User: The target is a ubiquitin-like domain-containing protein from Nepetoideae: MEGRATTSGKSRLDQPLQHKTVVAIKSQDGDTAYYRVEREKKIGVLLSIYCKGRNIKKSDVTFIHDGVRIQPTKTFIQLGIKDGDEIDAMVHQNGGGYLC

The starting antibody Fv is: VH: DVQLQESGPSLVKPSQTLSLTCSVTGDVITILVWSWIRKFPGNRLEYMGFVLYNGKTEYNPSLKSRISITRDTSKNQYYLDLNSVTTEDTATYYCANDNLNYWGQGTLVTVSA VL: DIVLTQSPATLSVTPGNSVSLSCRASQSVSRSLHWYQQKSHESPRLLIKYATVLESGIPSRFSGSGSGTDFTLSINSVETEDFGMYFCQQRSGFPFTFGGGTKLEIK

Modelled complex:
């Protein structure tokens, strides 16, 4: 049950969610998957989950946010990723027709 | 675990609005996309549209401006409204999550005069 | 809309034999092709996601292959509980679309 978080409708249940955000990973073909993540965690875990769920090797994919290649050791906070932001998944040509 | 349940009338007259509710229980916070799918007589499935966790929607163009999907997060309920129905809208209606790995049990809606 | 064509429409098989079901897309959907089973009076059940990834809890006799436009669902050694409808679905382009289904029935 949502409790009192603010006079504007936030609740005490919002406290556990304030450290979480939603990100999207969008492939070149338009396929989009949404994930709820802890902002203080390293992004590399999410990238691994994405690849495992699709039977692709991480070495065959480049992940990009705001035009910059993502370093897997960075946290979502360090990358400046905000709620609803998109991460682009770009398949290497040498990865052969797995994603594109 | 997540459980979804469709509810609403089983009979709707032509030209009326078909209104359905999807009630969700369990680990509802893990679900970010709420979908409505229908199955026509003859086993044809149609993806109708979705609403995201933030209220953004996307609707199948085949339904044009007849469809509305909304949510009430305080009740963990998601709603389908389909306006101006005809007998062609007779189908079993399902709600489902983002990966379509959790589905409600479905509710048959018949549109008949 | 991306059209998915499933063949055959009906496939009769004796339990213990293996079968393959085809799904062909009108344009590339890359690997965003998913397979569902629907038995009488039940909701659809996800079997395979992203063409090749077995959903948790699905028996290993089910497998998927393909990329782009040609996809196959294979069932090794069909069991009596496997009879029912099978649908493919693409989520590469909206609106997401389903194939017309293949009915797997006892021979």
């Amino acid at each position: 049950m949502e409790g009192r978080a603010t006079t504007s409708g936030k609740s005490r249940l919002d406290q556990p969610l304030q450290h979480k955000t939603v990100v999207a990973i969008k492939s070149q073909d338009g396929d989009t998957a949404y994930y709820r993540v802890e902002r203080e965690k390293k992004i590399g875990v999410l990238l691994s989950i994405y690849c495992k769920g699709r039977n692709i090797k991480k070495s065959d994919v480049t992940f990009i946010h705001d035009g910059v290649r993502i370093q897997p050791t960075k946290t979502f906070i360090q990358l400046g990723i905000k709620d609803g932001d998109e991460i682009d998944a770009m398949v290497h040509q040498n990865g052969g027709g797995y994603l594109c | 675990d997540v459980q979804l349940q469709e509810s609403g009338p089983s009979l709707v007259k032509p030209s009326q609005t078909l209104s359905l509710t999807c009630s969700v229980t369990g680990d509802v916070i893990t679900i970010l996309v709420w979908s409505w799918i229908r199955k026509f007589p003859g086993n044809r499935l149609e993806y109708m549209g979705f609403v995201l966790y933030n209220g953004k929607t996307e609707y199948n163009p085949s339904l044009k401006s007849r469809i509305s999907i909304t949510r009430d997060t305080s009740k963990n309920q998601y709603y389908l409204d389909l306006n101006s129905v005809t007998t062609e809208d007779t189908a079993t209606y399902y709600c489902a999550n983002d990966n379509l790995n959790y589905w409600g049990q479905g509710t048959l809606v018949t549109v008949s005069a | 809309d991306i059209v998915l064509t499933q063949s055959p429409a009906t496939l009769s098989v004796t339990p213990g034999n293996s079968v393959s079901l085809s799904c062909r897309a009108s344009q590339s959907v890359s690997r965003s092709l998913h397979w569902y089973q629907q038995k009488s009076h039940e909701s659809p059940r996800l079997l395979i996601k992203y063409a090749t990834v077995l959903e948790s809890g699905i028996p290993s006799r089910f497998s998927g292959s393909g990329s782009g436009t040609d996809f196959t669902l294979s069932i090794n050694s069909v069991e009596t509980e496997d009879f029912g409808m099978y649908f493919c679905q693409q989520r590469s382009g909206f609106p997401f679309t389903f194939g017309g289904g293949t009915k797997l029935e006892i021979k």

Where do they meet?

Reply: The heavy chain (HC) covers target strand residues Val22 and Tyr34 to Arg36, plus loop residue Asp83. The light chain (LC) meets Asp29, Asp31, helical Arg54 and neighboring Asn55. Numbering is sequential along each chain, and residues without HC or LC belong to the target. Every structure here, and every gain, loss or tie, is a computational estimate rather than a measurement.

User: What does HC Y53W do?

Reply: HC Tyr53, in CDR-H2, rests against Val22 and Asp83 and hydrogen bonds to the latter. The mutation is computed to be favorable, giving a new best design so far. In a shifted pose, tryptophan retains those contacts and also reaches Tyr34 and Gly84. Its broader ring probably covers more surface while still offering a hydrogen-bond donor.

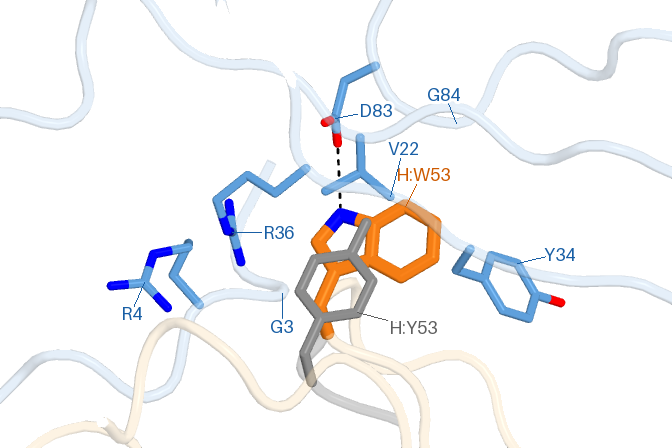
HC Y53W near Val22, Tyr34, Asp83 and Gly84, with the old side chain gray, the new one orange and target residues blue. Dashes in these pictures mark polar contacts in a single prediction; a bond that most other predictions lack is treated as absent in the text.

User: What about LC T52N?

Reply: LC Thr52, in CDR-L2, hydrogen bonds to Asn55. This candidate is about level in silico and is not kept. The pose moves, but asparagine bonds to the same partner, so either small polar group seems to serve.

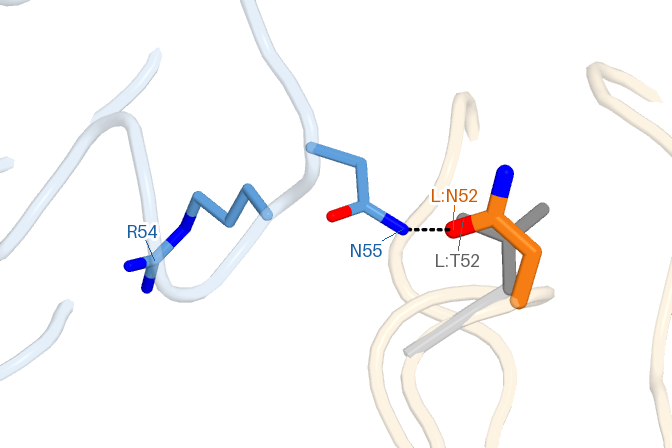
LC T52N beside Arg54 and Asn55.

User: And HC N54T?

Reply: HC Asn54, in CDR-H2, has no steady contact with the target. The candidate underperforms in silico and is dropped. Threonine makes no lasting contact either, but the pose shifts and HC Trp53 stops packing against Asp83. The branched side chain may disturb the loop that presents the tryptophan.

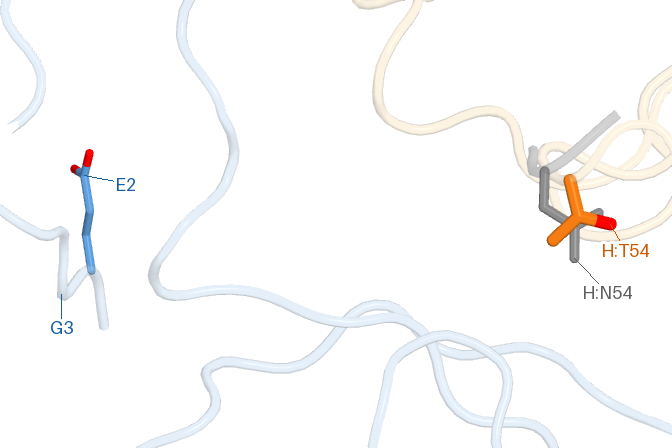
HC N54T with Glu2 and Gly3.

User: How does HC I29D fare?

Reply: HC Ile29, in CDR-H1, bonds to Arg36 through its backbone. The computed effect is neutral, so isoleucine stays. Aspartate preserves that bond, which needs no particular side chain, while the pose shifts and LC Val53 loses its packing on Asn55.

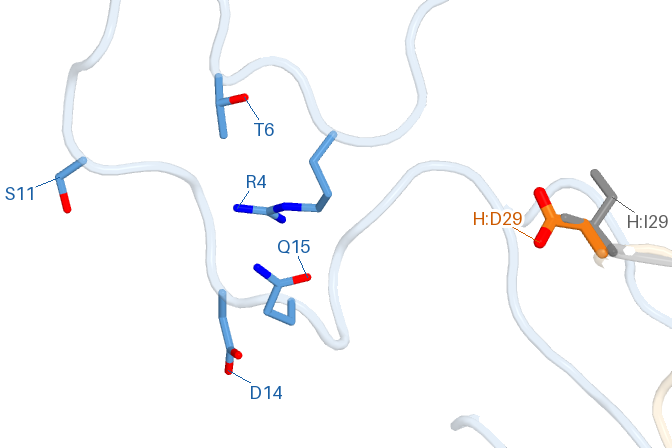
HC I29D with Arg4, Thr6, Ser11, Asp14 and Gln15.

User: What happens with LC S30G?

Reply: LC Ser30, in CDR-L1, sits against Asp29 and hydrogen bonds to it. The candidate outperforms in silico and becomes the best design so far. Glycine only grazes Asp29, but the pose adjusts and the backbone of LC Arg31 now bonds to that residue. The loop may settle better without the serine hydroxyl.

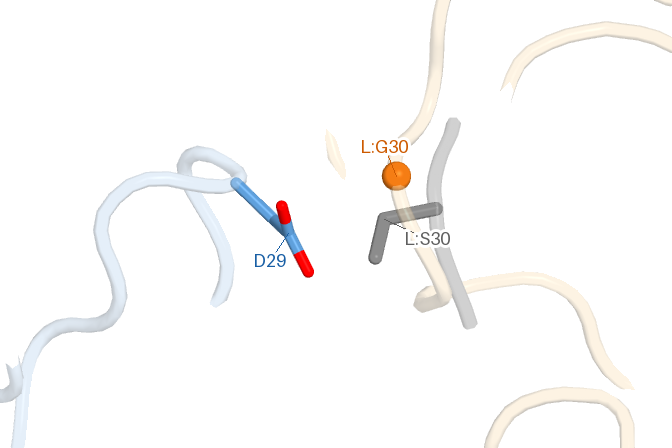
LC S30G next to Asp29.

User: And LC V53R?

Reply: LC Val53, in CDR-L2, lies against Gly53, Arg54 and Asn55. The mutation is computed to be strongly unfavorable and is discarded. Arginine packs on Gly53 and bonds to its backbone but gives up the other partners, and HC Leu32 loses its packing on Arg36. A long, positive side chain probably fits poorly beside Arg54.

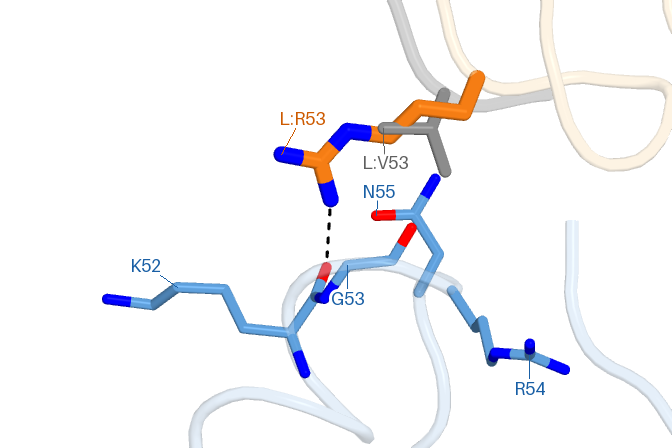
LC V53R among Lys52, Gly53, Arg54 and Asn55.

User: What about HC V28T, HC I29E and LC R91S together?

Reply: In CDR-H1, HC Val28 has no stable contact, while HC Ile29 packs against Leu17 and Arg36 and bonds to Arg36 through its backbone. LC Arg91, in CDR-L3, just brushes Gly30 and Asp31. The combination is computed to be favorable, and all three mutations carry forward.

HC Thr28 stays uninvolved, HC Glu29 keeps only the backbone bond, and LC Ser91 hydrogen bonds to Asp31. LC Ser32 moves its hydrogen bonding from Asp31 to Asp29, and LC Thr52 regains its bond to Asn55. This rearranged polar network may help, but the candidate cannot show which mutation matters.

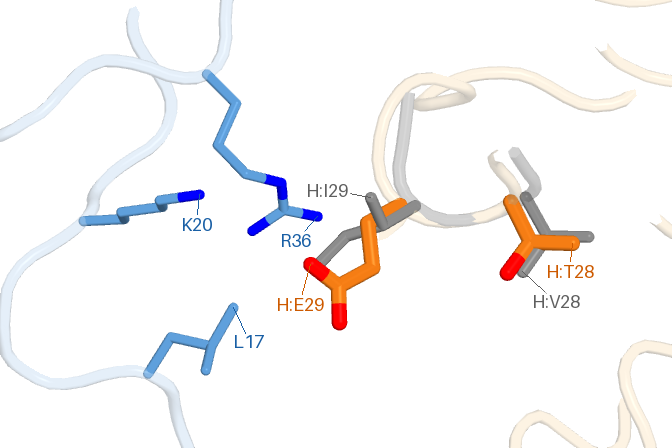
HC I29E and HC V28T with Leu17, Lys20 and Arg36.

User: What does LC S92Y do?

Reply: LC Ser92, in CDR-L3, hydrogen bonds to the backbone of Asp29. The candidate underperforms badly in silico, so serine remains. Tyrosine merely leans on Asp29, and LC Ser32 also loses its bonds to that residue. The ring likely crowds a spot suited to small polar groups.

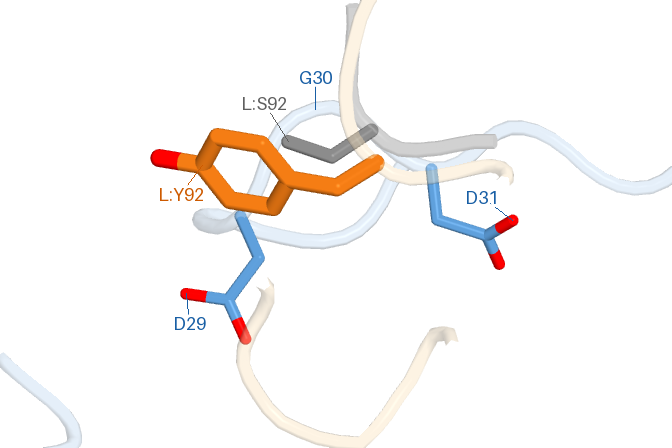
LC S92Y with Asp29, Gly30 and Asp31.

User: And HC L32I with LC K49T and LC Y50D?

Reply: HC Leu32, in CDR-H1, nestles against Val22, Tyr34, Tyr35 and Arg36. Framework residue LC Lys49 skims Gly53, and LC Tyr50, in CDR-L2, both packs and hydrogen bonds with Asp31 and Arg54. The set is computed to be highly unfavorable and is dropped. No reliable pose emerges, so the new contacts are unknown. Reshaping the leucine or placing an acid near Asp31 could hurt, but neither is isolated.

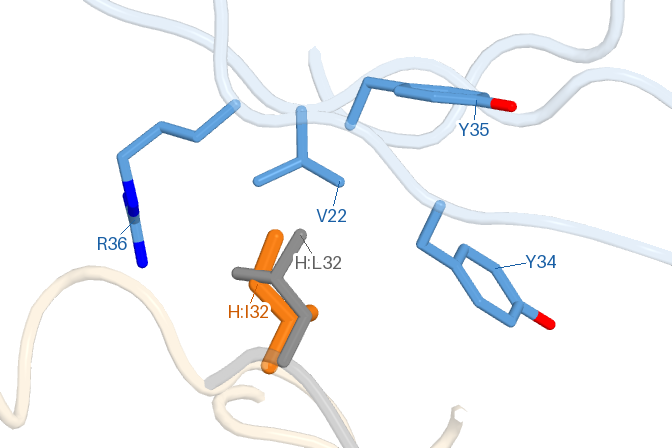
HC L32I, laid onto the earlier design's pose, with Val22, Tyr34, Tyr35 and Arg36.

User: What does LC T52N do in the current background?

Reply: LC Thr52 has its hydrogen bond to Asn55. Again the computed result is a tie, and threonine stays. Asparagine bonds to Asn55 and adds a backbone hydrogen bond to it, so an extra bond need not bring a gain.

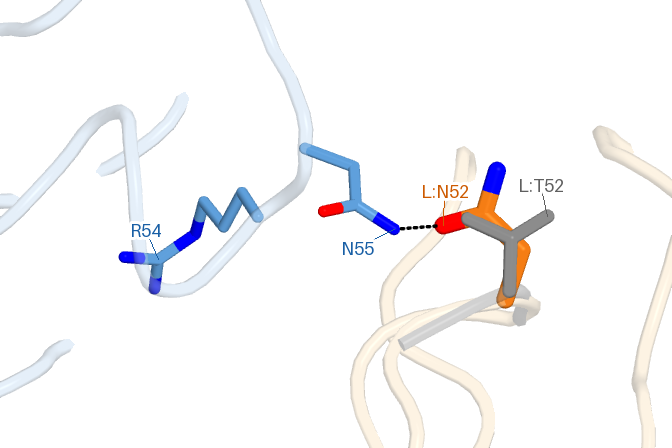
LC T52N with Arg54 and Asn55.

User: What about the reversion HC E29I?

Reply: HC Glu29 contacts Arg36 through its backbone. Restoring isoleucine underperforms by a wide margin in silico, so glutamate is retained. The pose shifts, and isoleucine keeps the bond while packing on Ser8 and Arg36. Those contacts do not explain the loss. Glutamate may suit the positive charge of nearby Lys20 and Arg36, though aspartate's earlier tie suggests that side-chain length or background also matters.

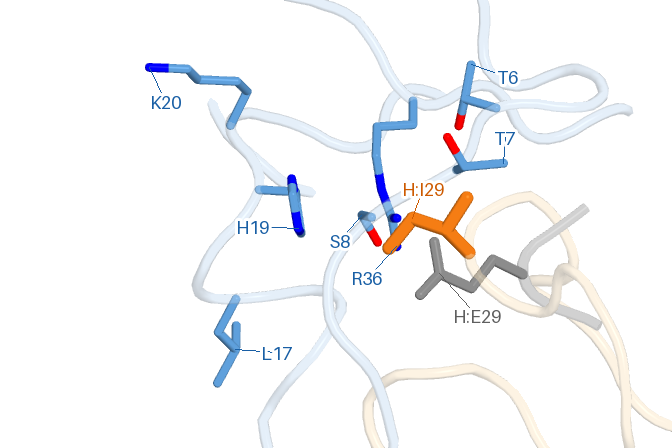
HC E29I with Ser8, Leu17, Lys20 and Arg36.

User: How does LC S32H fare?

Reply: LC Ser32, in CDR-L1, bonds to Asp29 through its backbone and side chain, and rests on Asp31. The mutation is computed to be very unfavorable and is not kept. Histidine packs against Gly30 instead, while LC Arg31 loses its bond to Asp29 and LC Thr52 its bond to Asn55. The ring is probably too bulky for this close approach.

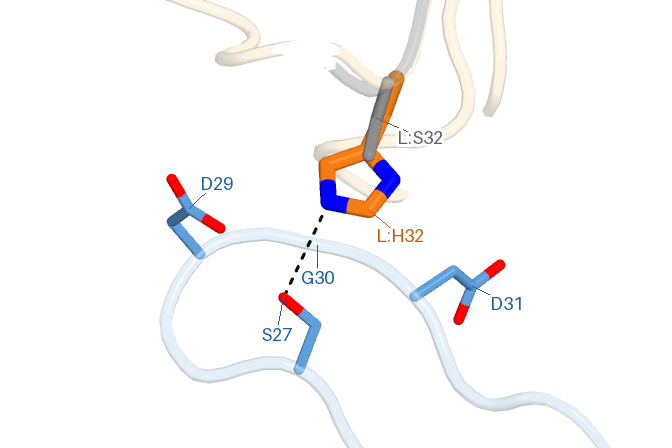
LC S32H with Ser27, Asp29, Gly30 and Asp31.

User: And LC R31T?

Reply: LC Arg31, in CDR-L1, bonds to Asp29 with its backbone and also hydrogen bonds to the backbone of Arg54. The candidate performs about equally in silico, leaving arginine in place. Threonine keeps only the Asp29 bond, but in the shifted pose HC Glu29 forms a salt bridge with Lys20, which may compensate.

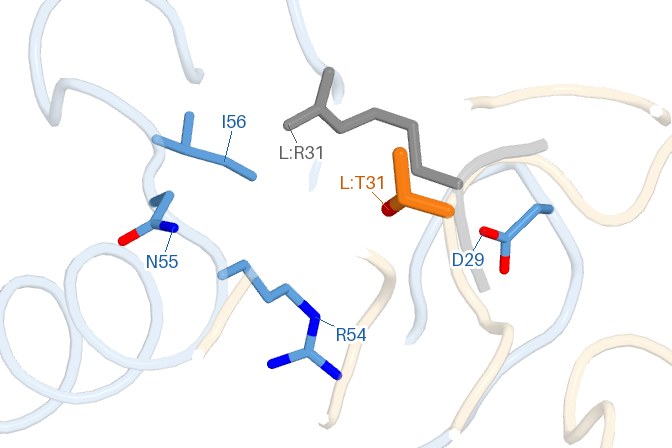
LC R31T with Asp29, Arg54, Asn55 and Ile56.

User: What about LC R31N, LC V53T and LC S92K together?

Reply: LC Arg31 bonds to Asp29 and Arg54, LC Val53 packs along Gly53 to Asn55, and LC Ser92 bonds to the Asp29 backbone. This candidate underperforms severely in silico and is set aside.

LC Asn31 has only glancing contact with Arg54 and Ile56. LC Thr53 bonds to Asn55 and the Gly53 backbone, packing only on Gly53. LC Lys92 rests on Asp29 without bonding, and LC Ser32 loses its bonds there, although HC Glu29 gains the Lys20 salt bridge. The disruption around Asp29 resembles that from LC S92Y and is a plausible cause, but no single mutation can be blamed.

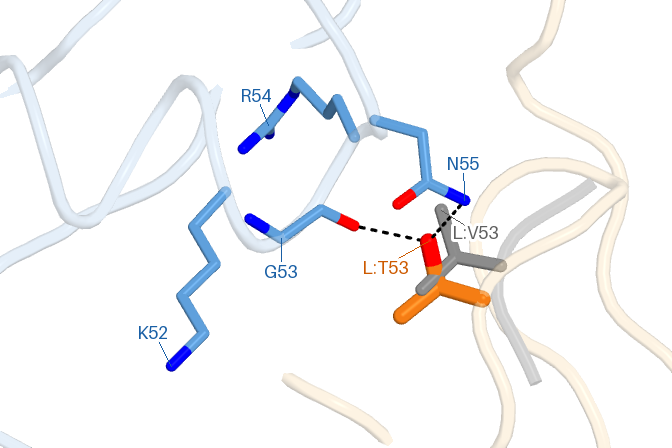
LC V53T with Lys52, Gly53, Arg54 and Asn55.

User: What happens with LC V29Y?

Reply: LC Val29, in CDR-L1, hardly reaches Asp29. The mutation is computed to be neutral and is not adopted. Tyrosine finds no lasting partner on the target, though LC Ser92 now packs against Asp29. The added bulk apparently falls outside the interface.

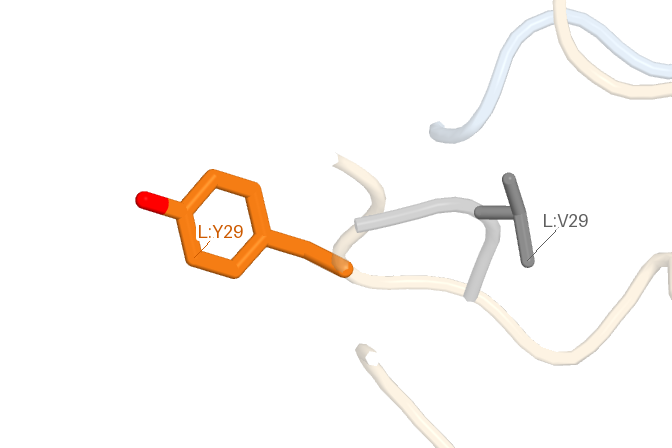
LC V29Y, with the old binder laid onto the new pose and no target residue close enough to draw.

User: And LC G30P?

Reply: LC Gly30 lightly touches Asp29. Proline makes little difference in silico, so glycine stays. The ring packs on Asp29, and LC Ser92 gains packing and a hydrogen bond there, perhaps offsetting the backbone bonds to Asp29 that LC Arg31 and LC Ser32 lose. Glycine's flexibility therefore seems inessential.

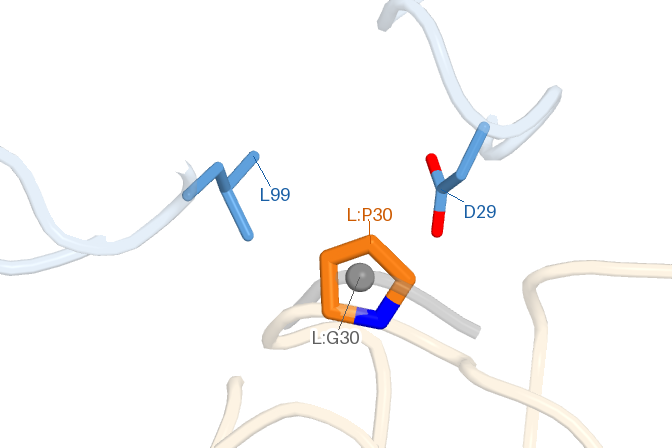
LC G30P with Asp29 and Leu99.

User: Which design is best overall?

Reply: The one carrying HC V28T, I29E and Y53W with LC S30G and R91S. It greatly outperforms the start in silico and has a confidently predicted interface, though whether it really binds is unknown.

Its sequence is: VH: DVQLQESGPSLVKPSQTLSLTCSVTGDTETILVWSWIRKFPGNRLEYMGFVLWNGKTEYNPSLKSRISITRDTSKNQYYLDLNSVTTEDTATYYCANDNLNYWGQGTLVTVSA VL: DIVLTQSPATLSVTPGNSVSLSCRASQSVGRSLHWYQQKSHESPRLLIKYATVLESGIPSRFSGSGSGTDFTLSINSVETEDFGMYFCQQSSGFPFTFGGGTKLEIK

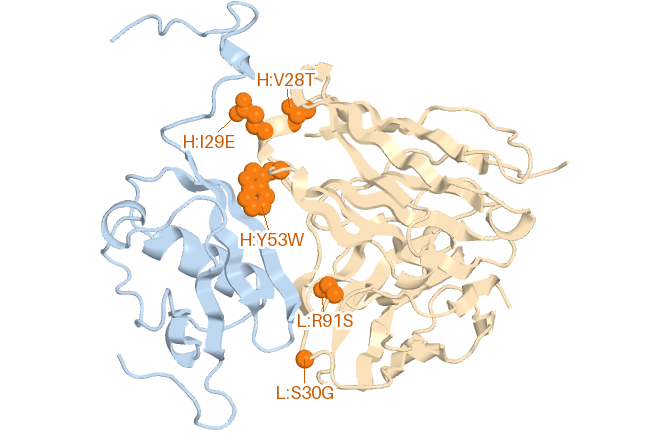
The whole final complex, with the target pale blue, the binder pale orange and side chains that differ from the start as orange spheres.

User: What does this target want from a binder?

Reply: The predictions favor hydrophobic cover over Val22 and Tyr34, with a broad aromatic donor at HC Trp53 that also bonds to Asp83. HC Leu32, HC Val33 and HC Leu52 pack on Tyr34 too, though none is varied alone. In the final background, HC position 29 prefers glutamate to isoleucine beside Arg36.

Around Asp29 and Asp31, the favored pattern is small hydrogen-bonding side chains at LC Ser32, LC Ser91 and LC Ser92, with glycine or proline at LC position 30. LC Tyr50 spans Asp31 and Arg54, compact LC Val53 fits along Gly53 to Asn55, and either threonine or asparagine at LC position 52 pairs with Asn55.

The predictions argue against bulky residues at LC positions 32 and 92, arginine at LC position 53, and threonine at HC position 54, where even a residue without steady target contact appears to support its neighbor's packing.